Editing a minibinder against a Catenulispora acetyltransferase

Target, an acetyltransferase from Catenulispora (possibly one domain of it): MSDVASGEVTVVDNKERHQYEAHLDGALAGVLTYTVRDGVAVLPHTGVQPRYEGRGIGGRLAKAALDDARAQDLKVAPWCPFIAAYIEKNPEYADLVVAD

Starting binder: SEARRARLEEEIAFLHQQMVDMIEIARKRNRLPMPKEVIKNSAESVIALAREYAAEMPDFGPAIDGLIDTFEDLVKALQ

Predicted starting complex, target first:
Amino acid sequence: MSDVASGEVTVVDNKERHQYEAHLDGALAGVLTYTVRDGVAVLPHTGVQPRYEGRGIGGRLAKAALDDARAQDLKVAPWCPFIAAYIEKNPEYADLVVAD
Amino acid sequence: SEARRARLEEEIAFLHQQMVDMIEIARKRNRLPMPKEVIKNSAESVIALAREYAAEMPDFGPAIDGLIDTFEDLVKALQ
């Protein structure tokens, strides 16, 4: 009997496409786009495939991008409404936010 | 396999929809969310991936060709 388990979500930085990618069970489940200008990571868009919604993938993408921005000593311009809302709910990232 | 083909088509369609949604955000803000060259490079990366998938699975080539055309139109609009 084989177990049918939820796959592990893996977030990777796809530098060629300028986006973080979340993979679940080998499938691309979500993206968070970015570009870096003058020490600022502009985060314009977050998307999750409908079949993978409700599993916290957007939050995993946001956390990865914000943690990486901090580690690289970058500020953040959260153009994406989802990321802006994520920061409101997780104010430890508020010090990263700048106006674009 | 058929399941693998369906997943790959879904992936390309998902990537296309994300690009469309990002452009809609740009229209609402009356400016691009990132330099147009970054958007072009991302779209061209997806085009290259879609062509690789189409070559691997010829039976699905025509469906993928439609998606490629949409990305190429986006790239042209940014020139």
């Amino acid at each position: 009997m084989s177990d049918v388990a939820s796959g592990e979500v893996t977030v990777v930085d796809n530098k060629e496409r300028h986006q973080y990618e979340a993979h679940l069970d080998g499938a691309l489940a979500g993206v968070l786009t970015y570009t870096v200008r003058d020490g600022v990571a502009v985060l314009p868009h977050t998307g999750v495939q409908p079949r993978y919604e409700g599993r916290g993938i957007g939050g995993r993408l946001a956390k990865a991008a914000l943690d990486d921005a901090r580690a690289q000593d970058l500020k953040v311009a959260p153009w994406c409404p989802f990321i802006a809302a994520y920061i409101e709910k997780n104010p430890e990232y508020a010090d990263l936010v700048v106006a674009d | 396999s058929e399941a693998r083909r369906a997943r790959l088509e879904e992936e390309i369609a998902f990537l296309h929809q994300q690009m469309v949604d990002m452009i809609e955000i740009a229209r609402k803000r009356n400016r691009l969310p990132m330099p147009k060259e970054v958007i072009k490079n991302s779209a061209e990366s997806v085009i290259a991936l879609a062509r690789e998938y189409a070559a691997e699975m010829p039976d699905f080539g025509p469906a993928i060709d439609g998606l490629i055309d949409t990305f190429e139109d986006l790239v042209k609009a940014l020139q």

All structures and binding effects here are model predictions, and experiments might show otherwise.

What does F14S+M22D+I25W do to the binder's affinity for the target?

Prediction: It lowers it, so the starting design remains the running best. In the binder's first helix, F14 lies across target L28 to V31 and G47 to Q49, M22 rests against target P44 and H45, and I25 only grazes that pair. The mutant cannot be placed reliably. Swapping greasy side chains for small polar ones probably costs packing, though the bulky W25 could also contribute.

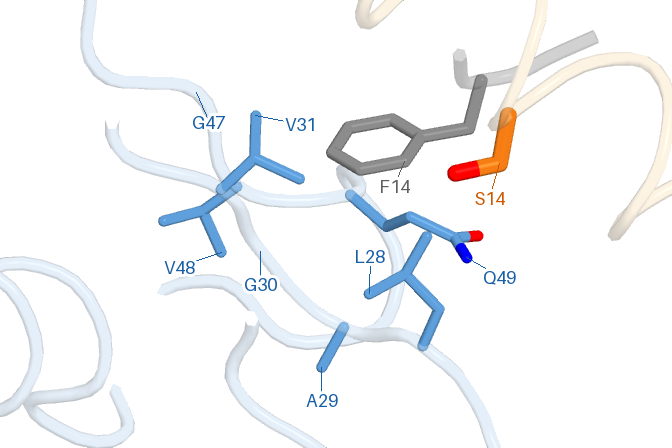
F14S, overlaid on the earlier pose near target L28 to V31 and G47 to Q49, with the old side chain gray, the new one orange and target residues blue. In every panel, a dashed line is a polar contact in that particular model; only those that persist from model to model count as bonds in the text.

Where does R7Q+E24K stand relative to the running best?

Prediction: Ahead, and it becomes the running best. In the first helix, binder R7 leans on target A27 but puts positive charge near target R51. Neutral Q7 merely brushes target G26 and A27, and relief of repulsion may explain the gain. Binder position 24 makes no lasting contact either way, while the backbone of binder P33 gains a hydrogen bond to target R37.

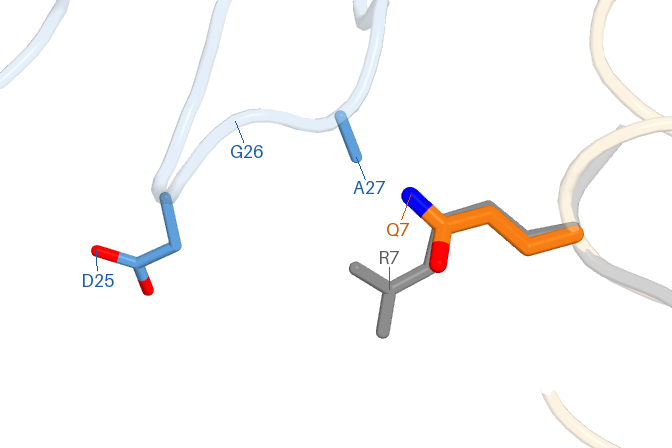
R7Q beside target D25, G26 and A27.

Is E10D+I25M+T70L a help, a hindrance or neither?

Prediction: A large hindrance, and it is dropped. Binder E10, in the first helix, packs against target Q49 and forms a salt bridge with target R51, whereas binder I25 and third-helix T70 have no regular partners. Aspartate has a shorter reach, but without a dependable pose for the mutant, no single edit can be blamed.

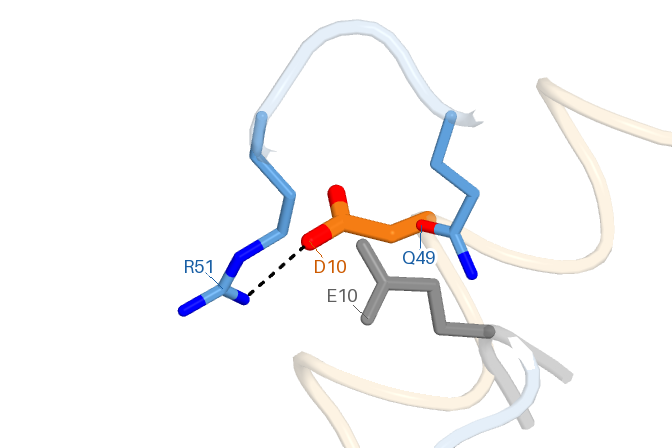
E10D with target Q49 and R51.

Does the A63P+T70L mutant bind more tightly than the running best?

Prediction: No, about as tightly, and neither edit is kept. Both lie in the binder's third helix and make no sustained target contact before or after, which fits the lack of effect.

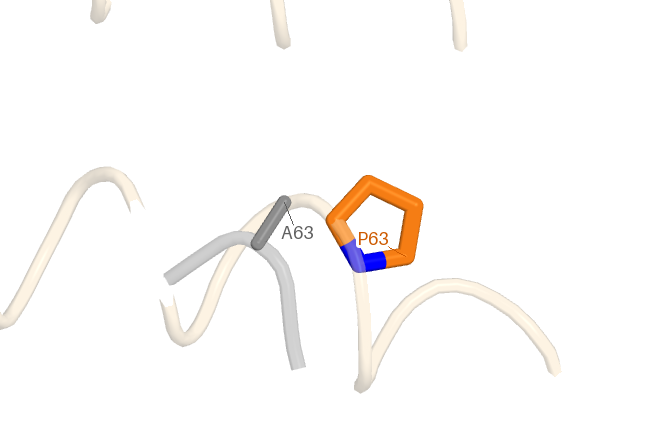
A63P, with the old binder overlaid on the new pose and no target residue near enough to draw.

Does I25M+A63P damage the interface?

Prediction: No, it likely benefits binding, and both edits are carried forward. Binder M25 reaches target P44, which I25 did not hold, while binder P63 stays clear of the target. Flexible, nonpolar methionine suits a proline ring and may supply the gain, although it also appeared in the unsuccessful E10D+I25M+T70L.

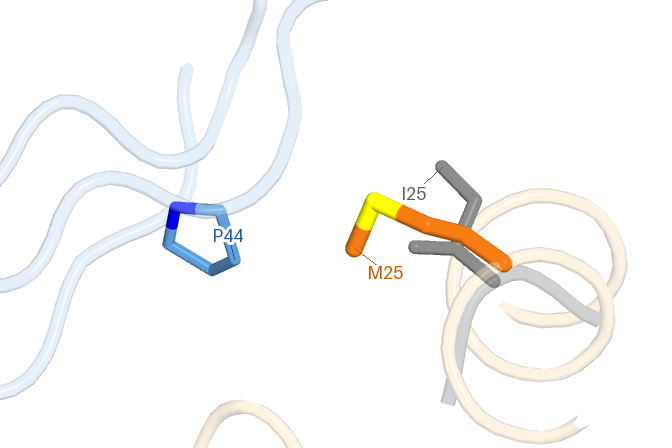
I25M next to target P44.

How does L15I+A26V+T70L affect affinity?

Prediction: It lowers it sharply, and the running best stands. Of these binder residues, only L15 holds the target, at L28. Isoleucine and valine branch close to the backbone and might strain the first helix, but the mutant has no trustworthy pose to check this against.

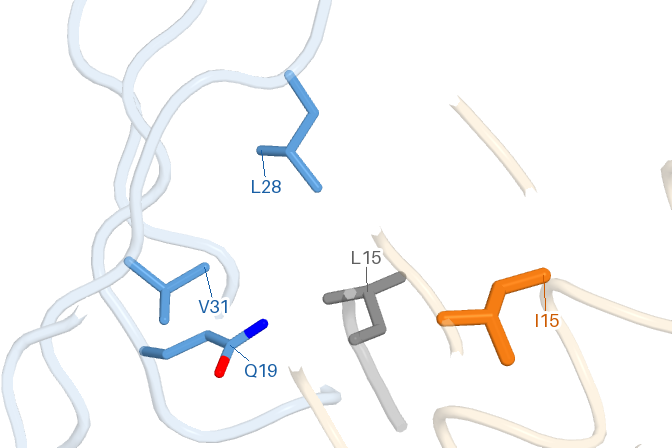
L15I, overlaid on the earlier pose near target Q19, L28 and V31.

Where does Q18R+R29P+S42G rank against the running best?

Prediction: Far behind, so it is discarded. Binder Q18 touches target V31 and hydrogen-bonds to target H45, binder R29 lies against target W79, and the binder's loop residue S42 bonds to the backbone of target R17. No clear binding arrangement emerges afterward. A longer charged side chain, a proline in the first helix and the loss of a hydroxyl are all plausible causes.

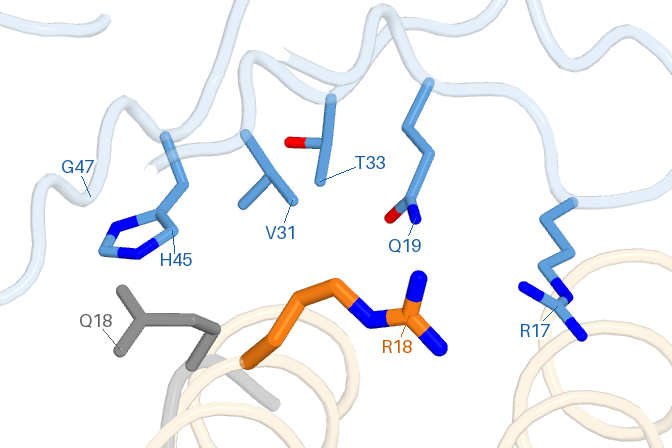
Q18R among target residues including V31, T33 and H45.

What is the verdict on L15Y+M25Y+L49Y?

Prediction: A major hindrance, and nothing is kept. Binder L15 and M25 rest on target L28 and P44 respectively, and second-helix L49 skims target R17. The tyrosines may be too bulky or rigid for these sites, though the mutant's placement is too uncertain to tell.

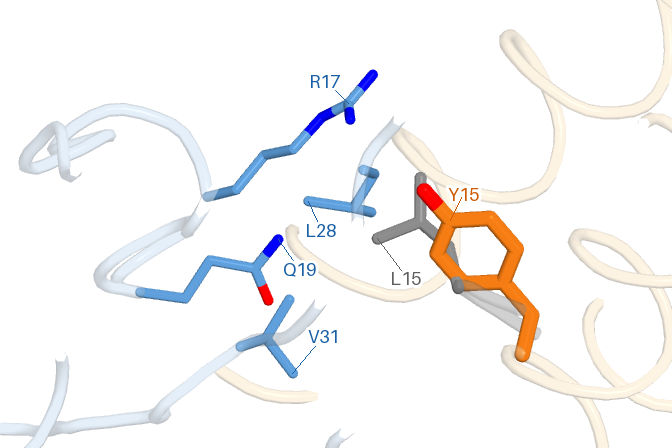
L15Y near target R17, Q19, L28 and V31.

Does R29F+P35S give tighter binding than the running best?

Prediction: No, much weaker, and it is set aside. Binder F29 keeps the contact R29 had with target W79, which the new loop residue S35 also grazes. The binder shifts: its L32 gains target W79 and its M34 gains target R37 and V42, but its E10 loses target Q49 and its E11 and F14 lose target L28. Removing the proline may loosen the loop at the first helix's expense.

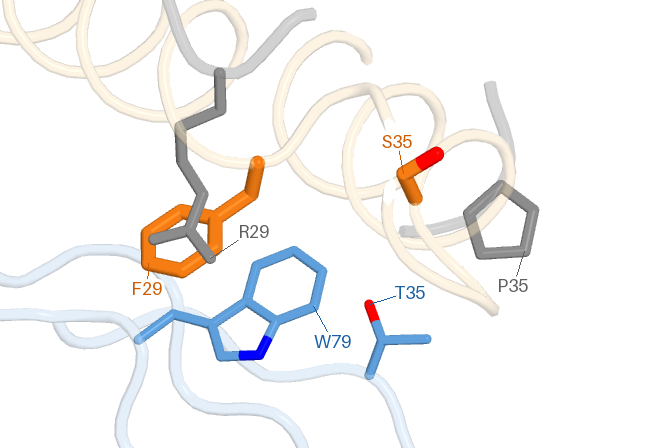
R29F and P35S with target T35 and W79.

Does E10D+I39D+E72F harm the interface?

Prediction: No, binding likely benefits greatly, and this becomes the running best. Binder D10 keeps the salt bridge to target R51 but gives up packing on target Q49 and R51. Neither the binder's loop position 39 nor its third-helix position 72 contacts the target steadily, before or after.

The pose shifts, however. Binder Q7 and E11 gain hydrogen bonds to the backbone of target D25 and L28 respectively, and E11 also meets target A27. Binder F14 and L15 leave target L28, and binder Q18 leaves target V31. The benefit may come from this reseating, but the contacts do not reveal which edit drives it, and E10D fared badly with other partners.

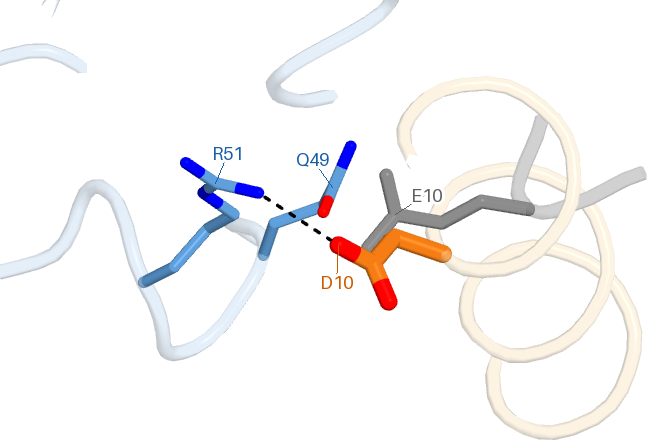
E10D alongside target Q49 and R51.

What does R4L+D59L do to affinity?

Prediction: Nothing meaningful, so the running best stays. Binder position 4 loses a faint touch on target G26. In the loop before the binder's third helix, L59 retains D59's backbone hydrogen bond to target T35 and its packing on target R37 and W79. The salt bridge to R37 goes, as do contacts from binder Q7 to target D25 and binder F60 to target P44, so these seem dispensable here.

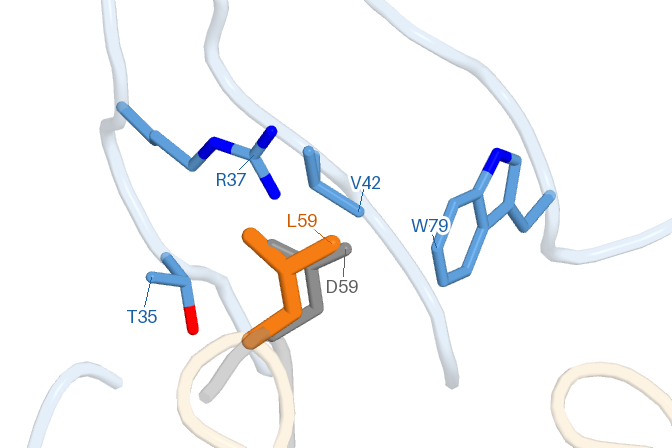
D59L with target T35, R37, V42 and W79.

How does E9K+E52K+T70L compare with the running best?

Prediction: Level with it, and the edits are not adopted. The charge reversals, in the binder's first and second helices, make no stable target contact. Binder T70 now hydrogen-bonds to target R17 and Q19, whereas L70 only packs against R17. Binder Q7, L67 and D69 also lose contacts, perhaps offset as binder F14 and L15 regain target L28 and binder M22 meets target T33.

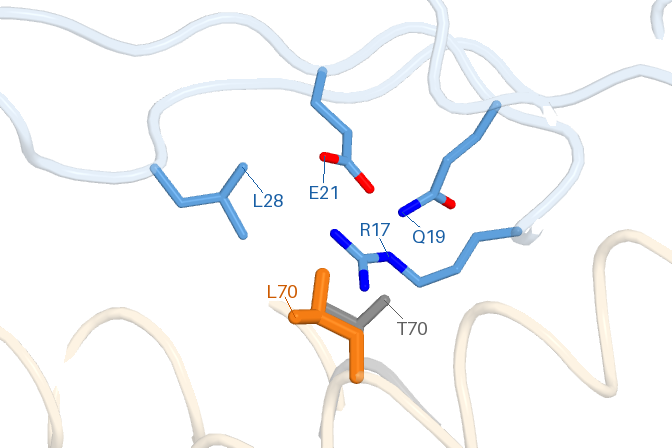
T70L near target R17, Q19, E21 and L28.

Does F14M+D59E help, hinder or do neither?

Prediction: It hinders badly and is dropped. Binder M14 picks up target L28 but misses target V31 and G47, which F14 covered. Binder E59 keeps its links to target T35 and R37 but loses target W79. Hydrogen bonds from binder Q18 to target H45 and binder Q7 to target D25 also disappear. A flat ring probably covers this glycine-containing surface better than methionine, though the longer acid may share the blame.

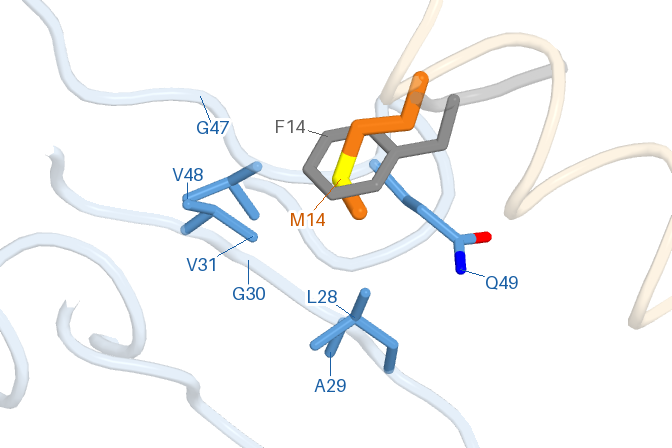
F14M against target L28 to V31 and G47 to Q49.

Is Q18S+R29Y a tighter binder than the running best?

Prediction: No, about equally tight, so it is not taken up. Binder S18 preserves the hydrogen bond to target H45 and also packs against it, while binder Y29 takes over from arginine on target W79. Each replacement appears able to do the old job.

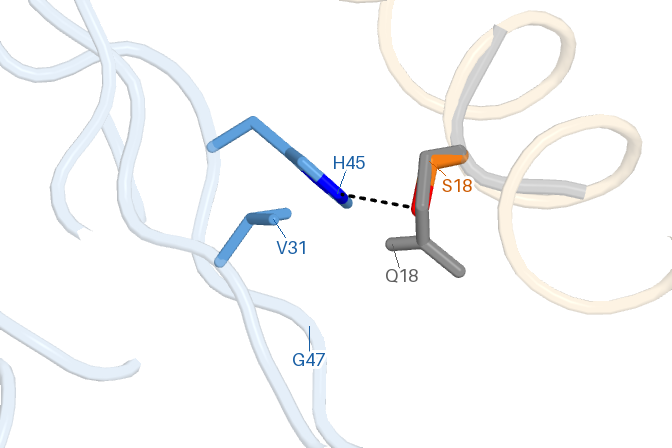
Q18S beside target V31, H45 and G47.

Does R4L+A13P+T70N hurt the interface?

Prediction: Yes, binding likely suffers severely, and the running best is unchanged. Binder L4 still skims target G26, and binder N70 bonds to target Q19 but no longer to R17. Despite some new packing by binder Q18 and F60, binder Q7, F14 and D59 lose target D25, V31 and W79 respectively. Binder P13 has no target partner, but a proline beside F14 could kink the first helix. That seems the likeliest cause, since R4L and losing T70's hydrogen bonds were tolerated earlier.

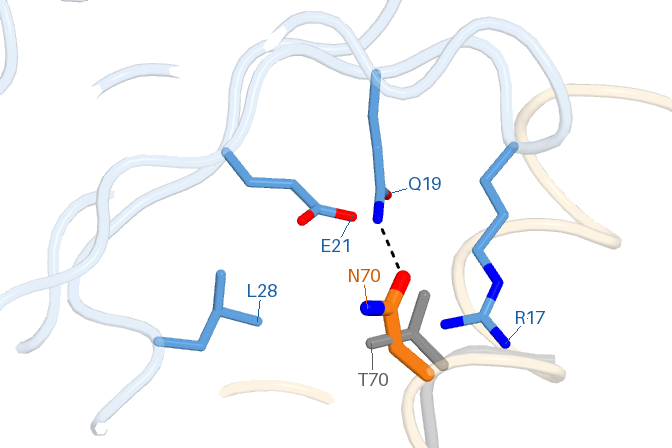
T70N with target R17, Q19, E21 and L28.

What happens to affinity with E11L+L67Q?

Prediction: It falls steeply, and neither edit is kept. Binder L11 still touches target L28, but loses A27 and cannot make glutamate's hydrogen bond to the L28 backbone. In the binder's third helix, Q67 trades packing on target T33 for a hydrogen bond to target Q19. Binder F14 also loses target A29 and V31, and binder Q7 loses target D25, suggesting a less well seated first helix.

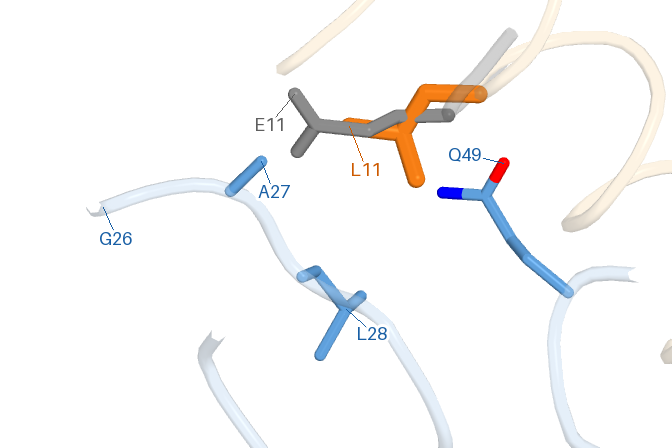
E11L near target G26, A27, L28 and Q49.

Where does Q7F+P63Y stand against the running best?

Prediction: Far behind, and it is discarded. Binder Q7 bonds to the backbone of target D25, which a phenylalanine side chain cannot do, and binder P63 now nestles against target H18, T33 and Y34. Other mutants lost that bond harmlessly, so crowding by either ring is a plausible cause, though no reliable pose confirms it.

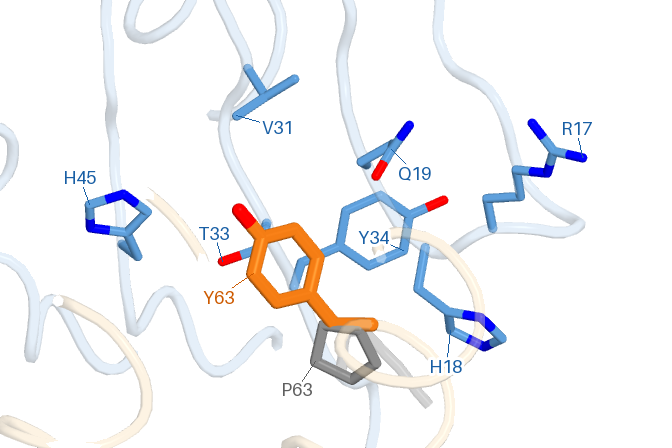
P63Y, overlaid on the earlier pose near target residues including H18, T33 and Y34.

The best design overall carries R7Q+E10D+E24K+I25M+I39D+A63P+E72F and is predicted to bind far better than the start, with a confidently modelled interface.

Final binder: SEARRAQLEDEIAFLHQQMVDMIKMARKRNRLPMPKEVDKNSAESVIALAREYAAEMPDFGPPIDGLIDTFFDLVKALQ

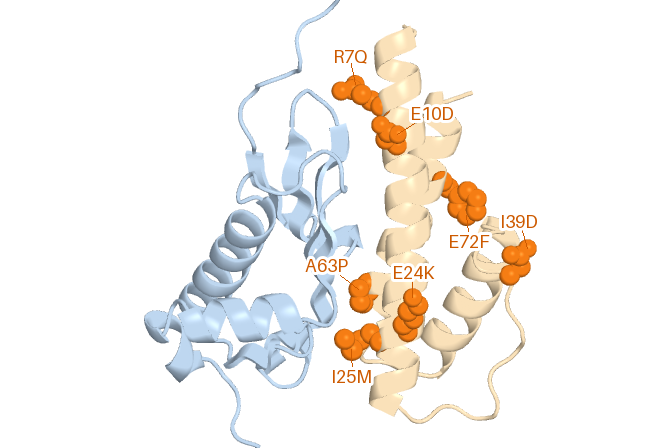
The final complex, with the target pale blue, the binder pale orange and side chains that differ from the start as orange spheres.

What does this target want from a binder?

Along the binder's first helix, the predictions favor an aromatic F14 over target A29 to V31 and G47 to Q49, neutral polar Q7, an acid at 10 for target R51, and E11 bonding to the target L28 backbone. Further along, they favor glutamine or serine at 18 for target H45, methionines at 22 and 25 on target P44, and arginine or tyrosine at 29 on target W79.

Around the binder's third helix, the favored model has aspartate or leucine at 59 by target R37 and W79, F60 on target P44 and W79, compact P63 and nonpolar L67 on target T33, and T70 and D73 engaging target R17.

The predictions argue against first-helix prolines, replacing F14, bulky rings at binder positions 7, 15, 25 and 63, and positive charge near target R51. Because edits always came in groups, these preferences are inferences.